Mutating a nanobody against a bacterial DUF6891 domain-containing protein

The target, a bacterial DUF6891 domain-containing protein: MSLSVDTLGEIRALVRGGFDERDDIIEILCEEMYEPGELDEQAVEQAVDAAFSELEREKRQWPAVTDCDRLEQAFLALNKRGVIALHNAGYTQDDGYADVQEVFSEHPEQDSVSGYCFYHGQDLECVVSGGGLYLAFGPMDPVHEETEGPVVGTLIVEELTKAGLDVQWDGTFAHRIFIPDMDWQRR

The starting nanobody, numbered sequentially rather than by an antibody scheme: AVQLQASGGGFVQPGGSLRLSCAASGFTDSPYRIGWFRQAPGKEREFVSAIEWVGGYTYYADSVKGRFTISRDNSKNTVYLQMNSLRAEDTATYYCARADPGANYNPGSEDAYDVWGQGTQVTVSS

Predicted complex (target, then binder):
Amino acid sequence: MSLSVDTLGEIRALVRGGFDERDDIIEILCEEMYEPGELDEQAVEQAVDAAFSELEREKRQWPAVTDCDRLEQAFLALNKRGVIALHNAGYTQDDGYADVQEVFSEHPEQDSVSGYCFYHGQDLECVVSGGGLYLAFGPMDPVHEETEGPVVGTLIVEELTKAGLDVQWDGTFAHRIFIPDMDWQRR
Amino acid sequence: AVQLQASGGGFVQPGGSLRLSCAASGFTDSPYRIGWFRQAPGKEREFVSAIEWVGGYTYYADSVKGRFTISRDNSKNTVYLQMNSLRAEDTATYYCARADPGANYNPGSEDAYDVWGQGTQVTVSS
């Protein structure tokens, strides 16, 4: 009958992430993340409603411009500069790469695309919990990751910094770009 | 310091089963993916399976899908690889590894993993 601490954490992350509506979150938990019938659906509904109520109270105190607004500004600028920048791309890093390839395959000007960046659902869970945000990135051709990756990463850091985000990155393709002090406040 | 210890290898006949364990120590705060890789003599090390720390999401190489199952016991800080229906081509030294949460590589790439355990030998022979 009662939900586990892990399940409650998953609910909180989905609600606060800002990408899914109430009924979608209930479906994700009860039908996709867990087997049908595995969770007490009434308990899930009550926990989801409580989490949304708490979030709505917190929203009244959010700043006019949030770090999520700054991230959106940076991603829009990156897309204009030929970097495919995706929010919440899949759940795992492997899913994120697949999402990038799908966007690229349908891109009207493929020759203008120099690279990509994204965060995925597991990254979202981390930043919602106060752990900062990792961005995966790279050139479109994986053969050139070590040589062209740093060039793409530099463009990403430039736009994030211009938008007002504090960024950590070692300058290499080996490690993702990290935004350590990010308040996840997505409307 | 983070340390990983793989164990549970041995000799088994084709069709048999083994369970490998990867015990971790020194982890403090971050969720980590634990992966299994294997290396047969004269061959490159290859990805076998991985499990995410959060959510329990799992990955399998095509060659082991349906035969191997990865799982974890958070109370013991240990990841298991249950290997069923073993074949001669599964003979290898098996390694477990921890992914760097900041790594910018695919989950199946060796380059995503920054801490490696000592290997345990699995031999499948008549």

Every structure and outcome here was predicted by computer, with no laboratory measurement.

Predicted binding under Arg33Met + Gly102Ser + Tyr105Gly was impaired, so the starting nanobody remained the template, the best design so far. Its Tyr105 had hydrogen-bonded to target Glu146 and rested against Phe173 and Ala174. Glycine, having no side chain, lost these contacts, which probably outweighed the new packing of Ser102 on target Tyr134.

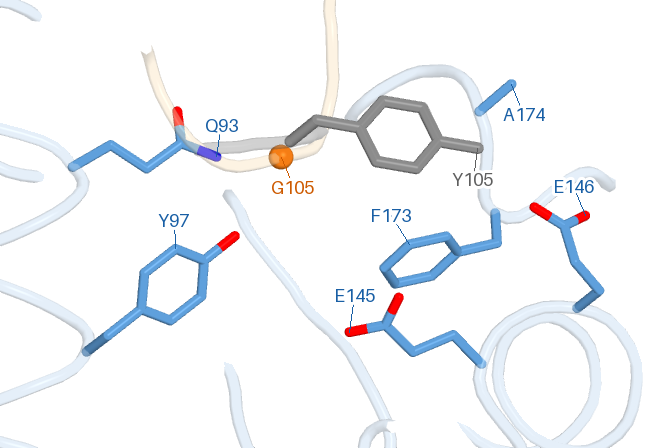
Tyr105Gly, with the old side chain gray, the new residue orange, and target residues including Glu146, Phe173 and Ala174 blue. Throughout, dashed lines are the polar contacts of just the one model drawn; the text follows the consensus of the predictions, so the two can differ.

Gly102Ser + Asn106Trp + Pro107Val left the modelled hold on the target tighter, and this mutant became the template. Ser102 kept the backbone hydrogen bond to target Arg176 and added packing against Tyr134, a plausible source of the gain, though not tested alone. Trp106 traded contact with target Tyr97 for a graze of Asp94, while Val107 lay against Asp94 as proline had.

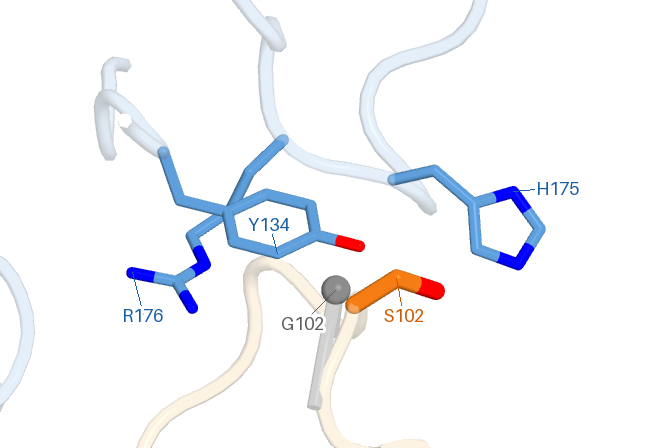
Gly102Ser beside target Tyr134, His175 and Arg176.

Gly55Asn + Pro101Gly + Tyr105Gly made the nanobody a far weaker predicted binder. Gly101 preserved the backbone bond to target Arg176, and Asn55 only brushed the surface. Position 105 again lost target Glu146, Phe173 and Ala174, the likeliest cost, and binder Tyr57 came away from target Tyr91.

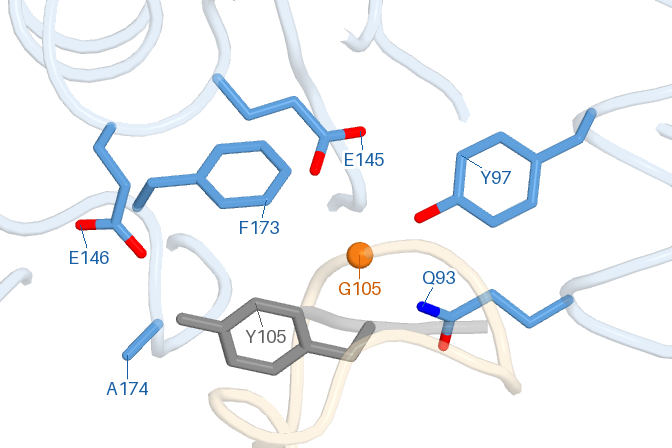
Tyr105Gly near target Gln93, Tyr97, Glu146 and Phe173.

Next came Ser30Asn + Tyr105Gly + Asp111Ser, and the result was predicted to bind more loosely than the template. Position 30 made no lasting contact, and Ser111 only skimmed target Glu146 and Ala174, apparently too little to replace the tyrosine ring and its hydroxyl.

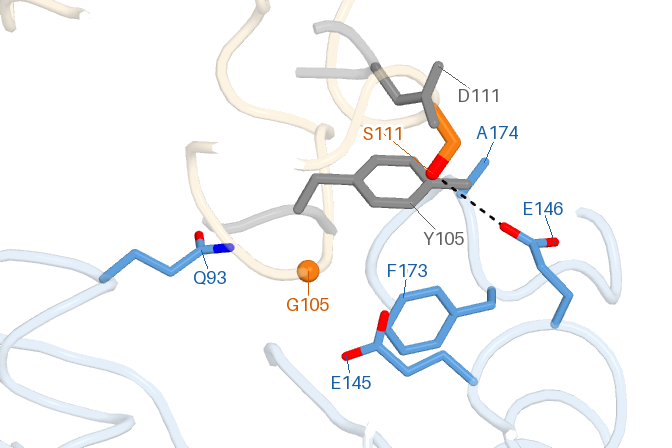
Tyr105Gly + Asp111Ser near target Glu146, Phe173 and Ala174.

Glu52Tyr + Ala103Glu + Tyr105Arg strengthened computed binding and was carried forward. Arg105 still packed on target Phe173 and Ala174 and formed a salt bridge with Glu146, its long chain and positive tip suiting a greasy patch beside an acid. Where Glu52 had grazed target Gln122, Tyr52 lay on Thr92 and hydrogen-bonded to Gln93 and Asp94. The Glu103 backbone also bonded to target Gln93. Elsewhere, binder Tyr32 gained bonds to target Gln93 and His120, and binder Arg33 a salt bridge to Asp94, so the credit could not be assigned to one mutation.

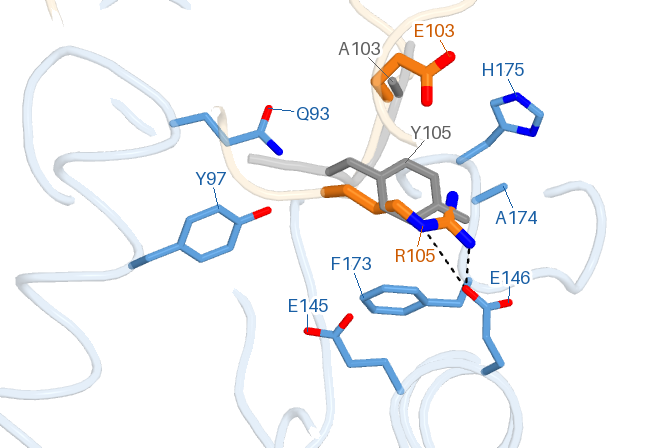
Tyr105Arg + Ala103Glu near target Gln93, Glu146 and Phe173.

All told, the Tyr32Trp + Arg105Gln + Trp106Leu mutant was predicted to bind far more weakly. Neutral Gln105 lost the salt bridge and packing, while Trp32 replaced two hydrogen bonds with packing on target His120 and Gln122. The links from binder Arg33 and Tyr52 to target Asp94 also disappeared. Leu106 touched target Tyr97 as tryptophan had, making it a less likely cause.

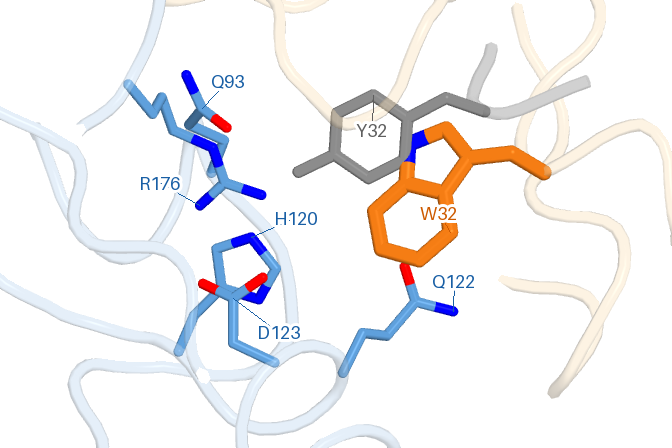
Tyr32Trp beside target Gln93, His120 and Gln122.

Modelled binding under Tyr52Phe + Pro101Leu + Arg105Trp was severely impaired. No reliable pose emerged, so new contacts could not explain the result. Chemically, the mutant lacked both the hydrogen-bonding hydroxyl at 52 and the charge that had paired with target Glu146.

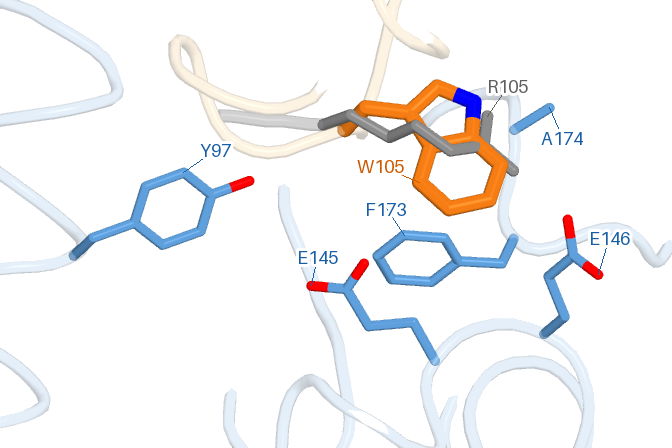
Arg105Trp near target Glu146, Phe173 and Ala174.

Pro101Asn + Ser102Gly + Asn104Ile left the predicted hold far looser, with no dependable placement of the nanobody. In the template, Asn104 nestled among target Phe137, Phe173, His175 and Arg176, hydrogen-bonding to the backbones of both phenylalanines. An isoleucine side chain cannot make those bonds, which may explain much of the loss.

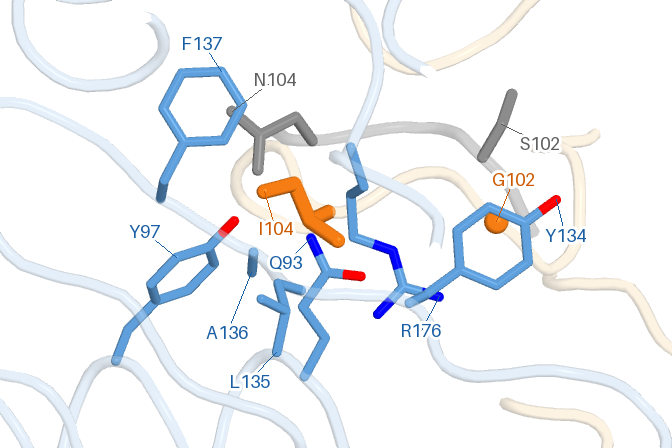
Asn104Ile + Ser102Gly laid onto the template's pose, near target Tyr134, Phe137 and Arg176.

Tyr52Asp + Val54Ser + Pro101Gly left the nanobody a weaker binder in the prediction. Asp52 exchanged the tyrosine's contacts for a hydrogen bond to target Gln122, while Ser54 gave up valine's packing and backbone bond there. Binder Tyr32 and Arg33 also lost their partners, so the new bond apparently fell short of compensating.

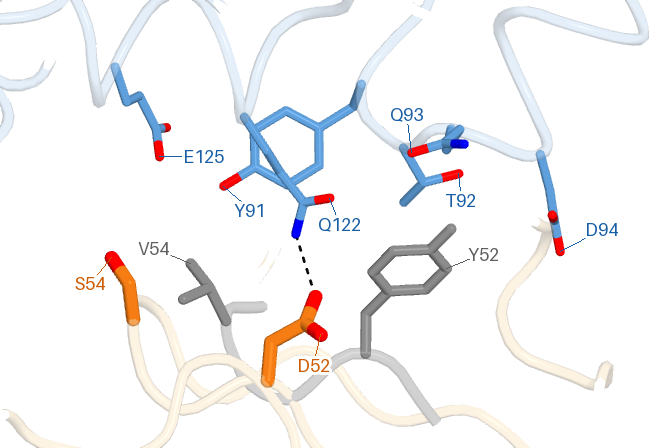
Tyr52Asp + Val54Ser near target Thr92, Asp94, Gln122 and Glu125.

With Arg33Ser + Tyr57Thr + Val107Tyr, the resulting nanobody was expected to bind far more loosely and could not be placed with confidence. Arg33 and Val107 had both held target Asp94, and Tyr57 had covered target Tyr91 and Thr92. Disturbing all three may have undone the grip on that stretch.

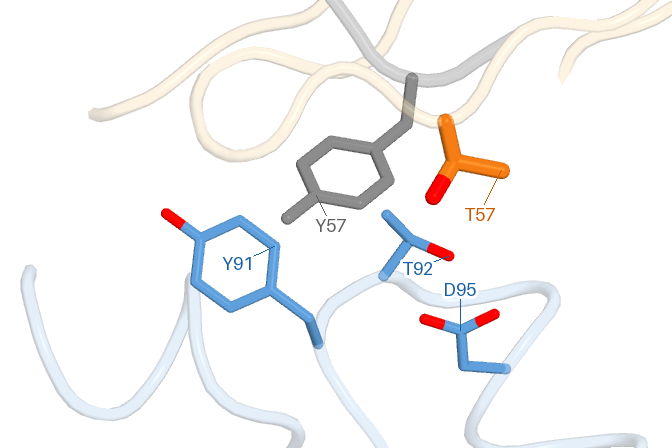
Tyr57Thr beside target Tyr91, Thr92 and Asp95.

Tyr57Trp + Pro101Val + Trp106Asn greatly weakened predicted binding. The mutations enlarged the ring facing target Tyr91 and Thr92, removed a loop-stiffening proline and shrank the residue on target Tyr97. Without a trustworthy pose, the cause stayed unclear.

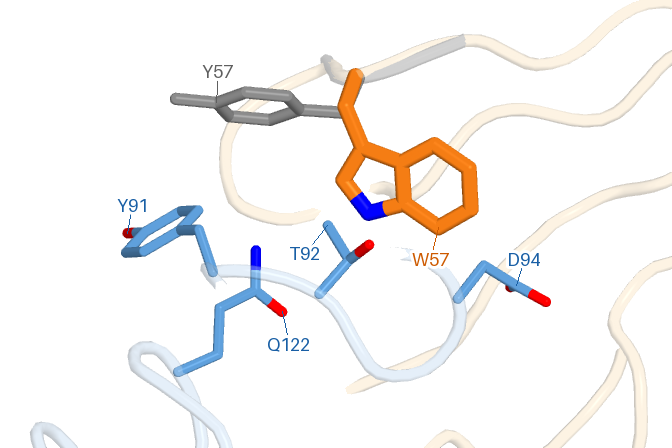
Tyr57Trp laid onto the template's pose, near target Tyr91 and Thr92.

Overall, the Tyr52Glu + Arg105Tyr + Trp106Asn mutant bound far more weakly in the model. All three mutations restored starting residues. Tyr105 kept the packing but offered target Glu146 a hydrogen bond in place of a salt bridge. Glu52 only grazed target Gln122, and the bonds from binder Tyr32 and Arg33 vanished, suggesting that the polar contacts had mattered to this template.

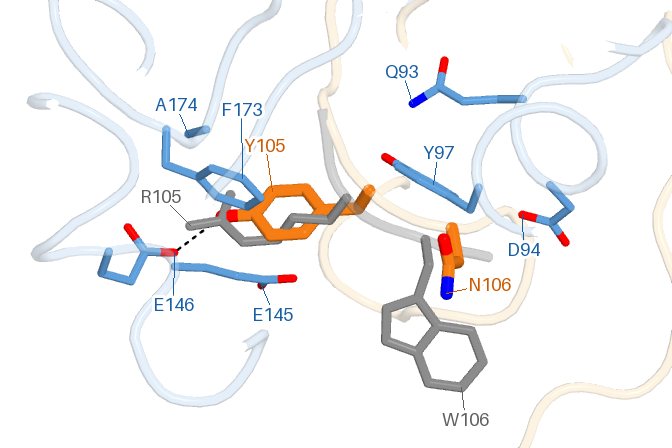
Arg105Tyr + Trp106Asn near target Tyr97, Glu146 and Phe173.

Computed binding under Val54Lys + Ser102Asp + Arg105Thr was greatly impaired. Lys54 gained a salt bridge to target Glu125, and Asp102 added packing on target His175, but short Thr105 no longer reached Glu146, Phe173 or Ala174. Gains elsewhere seemed unable to make up for vacating that site.

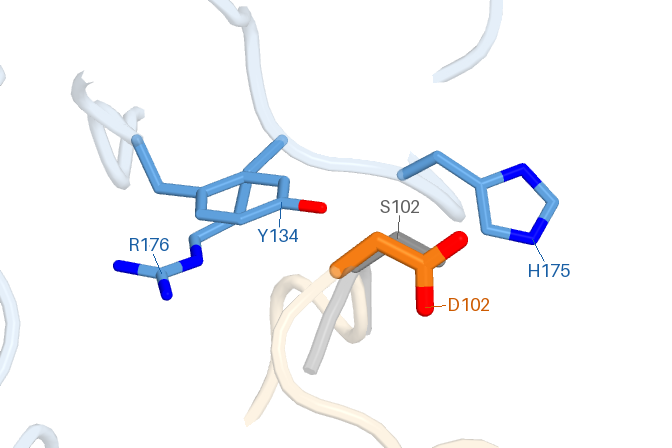
Ser102Asp beside target Tyr134, His175 and Arg176.

Tyr52Glu + Ser102Trp + Trp106Tyr left the modelled hold much looser. Trp102 touched more than serine had, bonding to target Tyr134 and reaching His175 and Phe178. However, the polar network of binder Tyr32, Arg33 and Tyr52 was lost, and Tyr106 slipped off target Tyr97. These losses probably outweighed the larger footprint at 102.

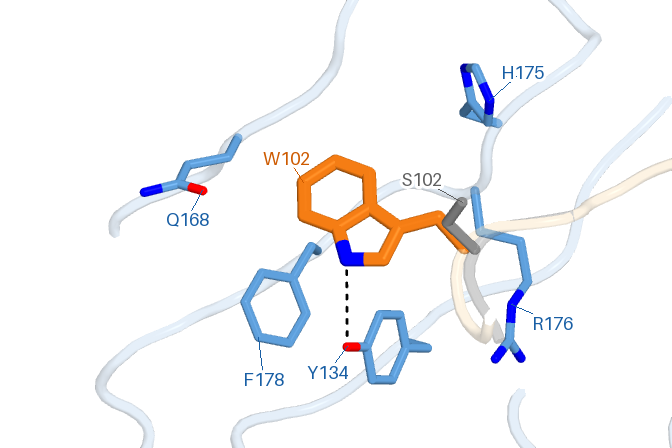
Ser102Trp beside target Tyr134, His175, Arg176 and Phe178.

Tyr52Asn + Ser102Pro + Val107Pro made a far weaker predicted binder with no settled pose. Ser102 and Val107 had used their backbones to bond to target Arg176 and Asp94, respectively. Proline lacks a backbone NH and restricts loop shape, so it may have disrupted these bonds, on top of the loss of Tyr52.

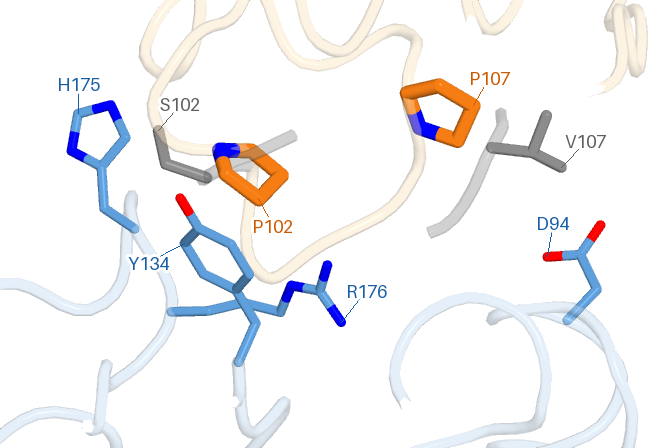
Ser102Pro + Val107Pro near target Asp94, Tyr134 and Arg176.

Tyr32Gln + Asn104Trp + Trp106Tyr was evaluated next and was predicted to bind far more loosely than the template. Its pose was too uncertain to read contacts from, but tryptophan was probably too bulky for the niche where Asn104 had bonded to the target's backbone.

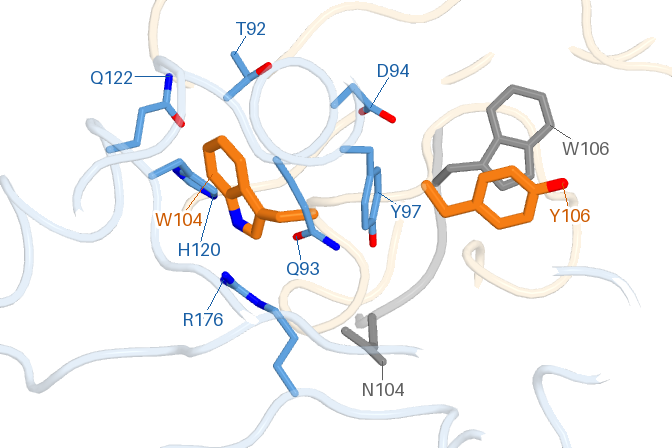
Asn104Trp + Trp106Tyr laid onto the template's pose, near target Gln93, Tyr97 and Arg176.

Tyr52Asp + Glu103Ala + Trp106Leu strengthened predicted binding and gave the new template. Asp52 hydrogen-bonded to target Gln122, and the backbone bond at 103 moved from target Gln93 to Arg176. Leu106 packed on target Gln93 and Asp94 as well as Tyr97, while binder Tyr32 and Arg33 lost their bonds. Both Tyr52Asp and Trp106Leu had appeared in poorer mutants, so their value probably depended on their company, which here included Val54, Ala103 and Arg105.

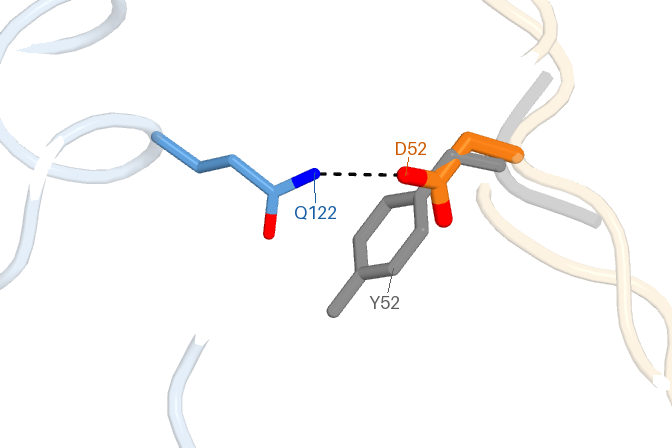
Tyr52Asp beside target Gln122, with the previous template laid onto the new pose.

All told, the Pro101Gly + Arg105Gly + Val107Ala mutant was expected to bind far more weakly. Backbone bonds survived at all three positions, but Gly105 lost the salt bridge to target Glu146 and the packing on Phe173, again the likeliest cause. Binder Asp52 also let go of target Gln122.

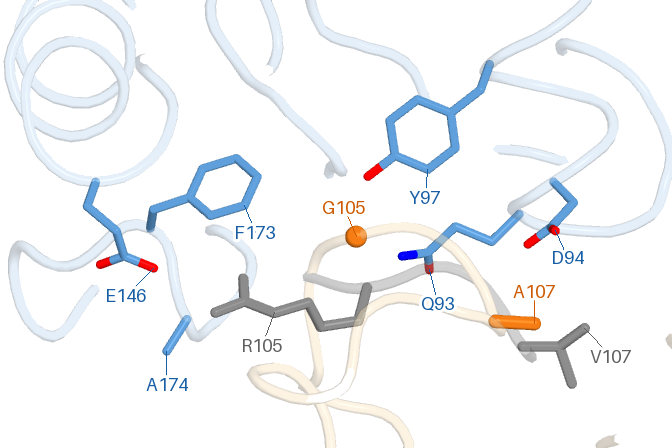
Arg105Gly + Val107Ala near target Asp94, Glu146 and Phe173.

The best design carried Glu52Asp + Gly102Ser + Tyr105Arg + Asn106Leu + Pro107Val relative to the start. It had a confidently modelled interface and was predicted to bind far better than the starting nanobody.

Its sequence: AVQLQASGGGFVQPGGSLRLSCAASGFTDSPYRIGWFRQAPGKEREFVSAIDWVGGYTYYADSVKGRFTISRDNSKNTVYLQMNSLRAEDTATYYCARADPSANRLVGSEDAYDVWGQGTQVTVSS

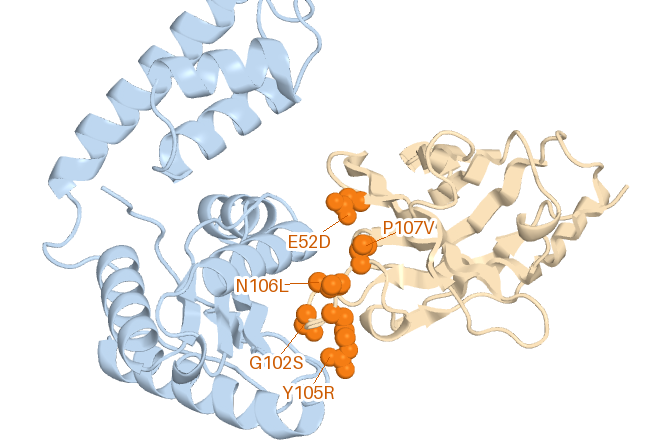
The final complex, with the target pale blue, the binder pale orange and side chains that differ from the start as orange spheres.

Against this target, the predictions favored an interface carried by the binder's CDR3 loop. At its centre were Asn104, whose small amide bonded to the backbones of target Phe137 and Phe173, and a long, positive Arg105, which paired with target Glu146 while packing on Phe173. Around them, the best combination had a small serine at 102 against target Tyr134, alanine at 103, leucine at 106 across target Gln93, Asp94 and Tyr97, and valine at 107. The loop's backbone bonded to target Arg176 from 101 to 103 and to Asp94 from 107. In CDR2, aromatic Tyr57 and Tyr59 covered target Thr92, and position 52 did best with a hydrogen-bonding side chain, tyrosine or aspartate depending on the other mutations.

The predictions disfavored mutants with glycine or threonine at 105, hydrophobic replacements for Asn104, prolines at 102 and 107, or any substitution of Tyr57, Pro101 or Arg105. Because mutations always came in threes, each of these preferences remained an inference from combinations.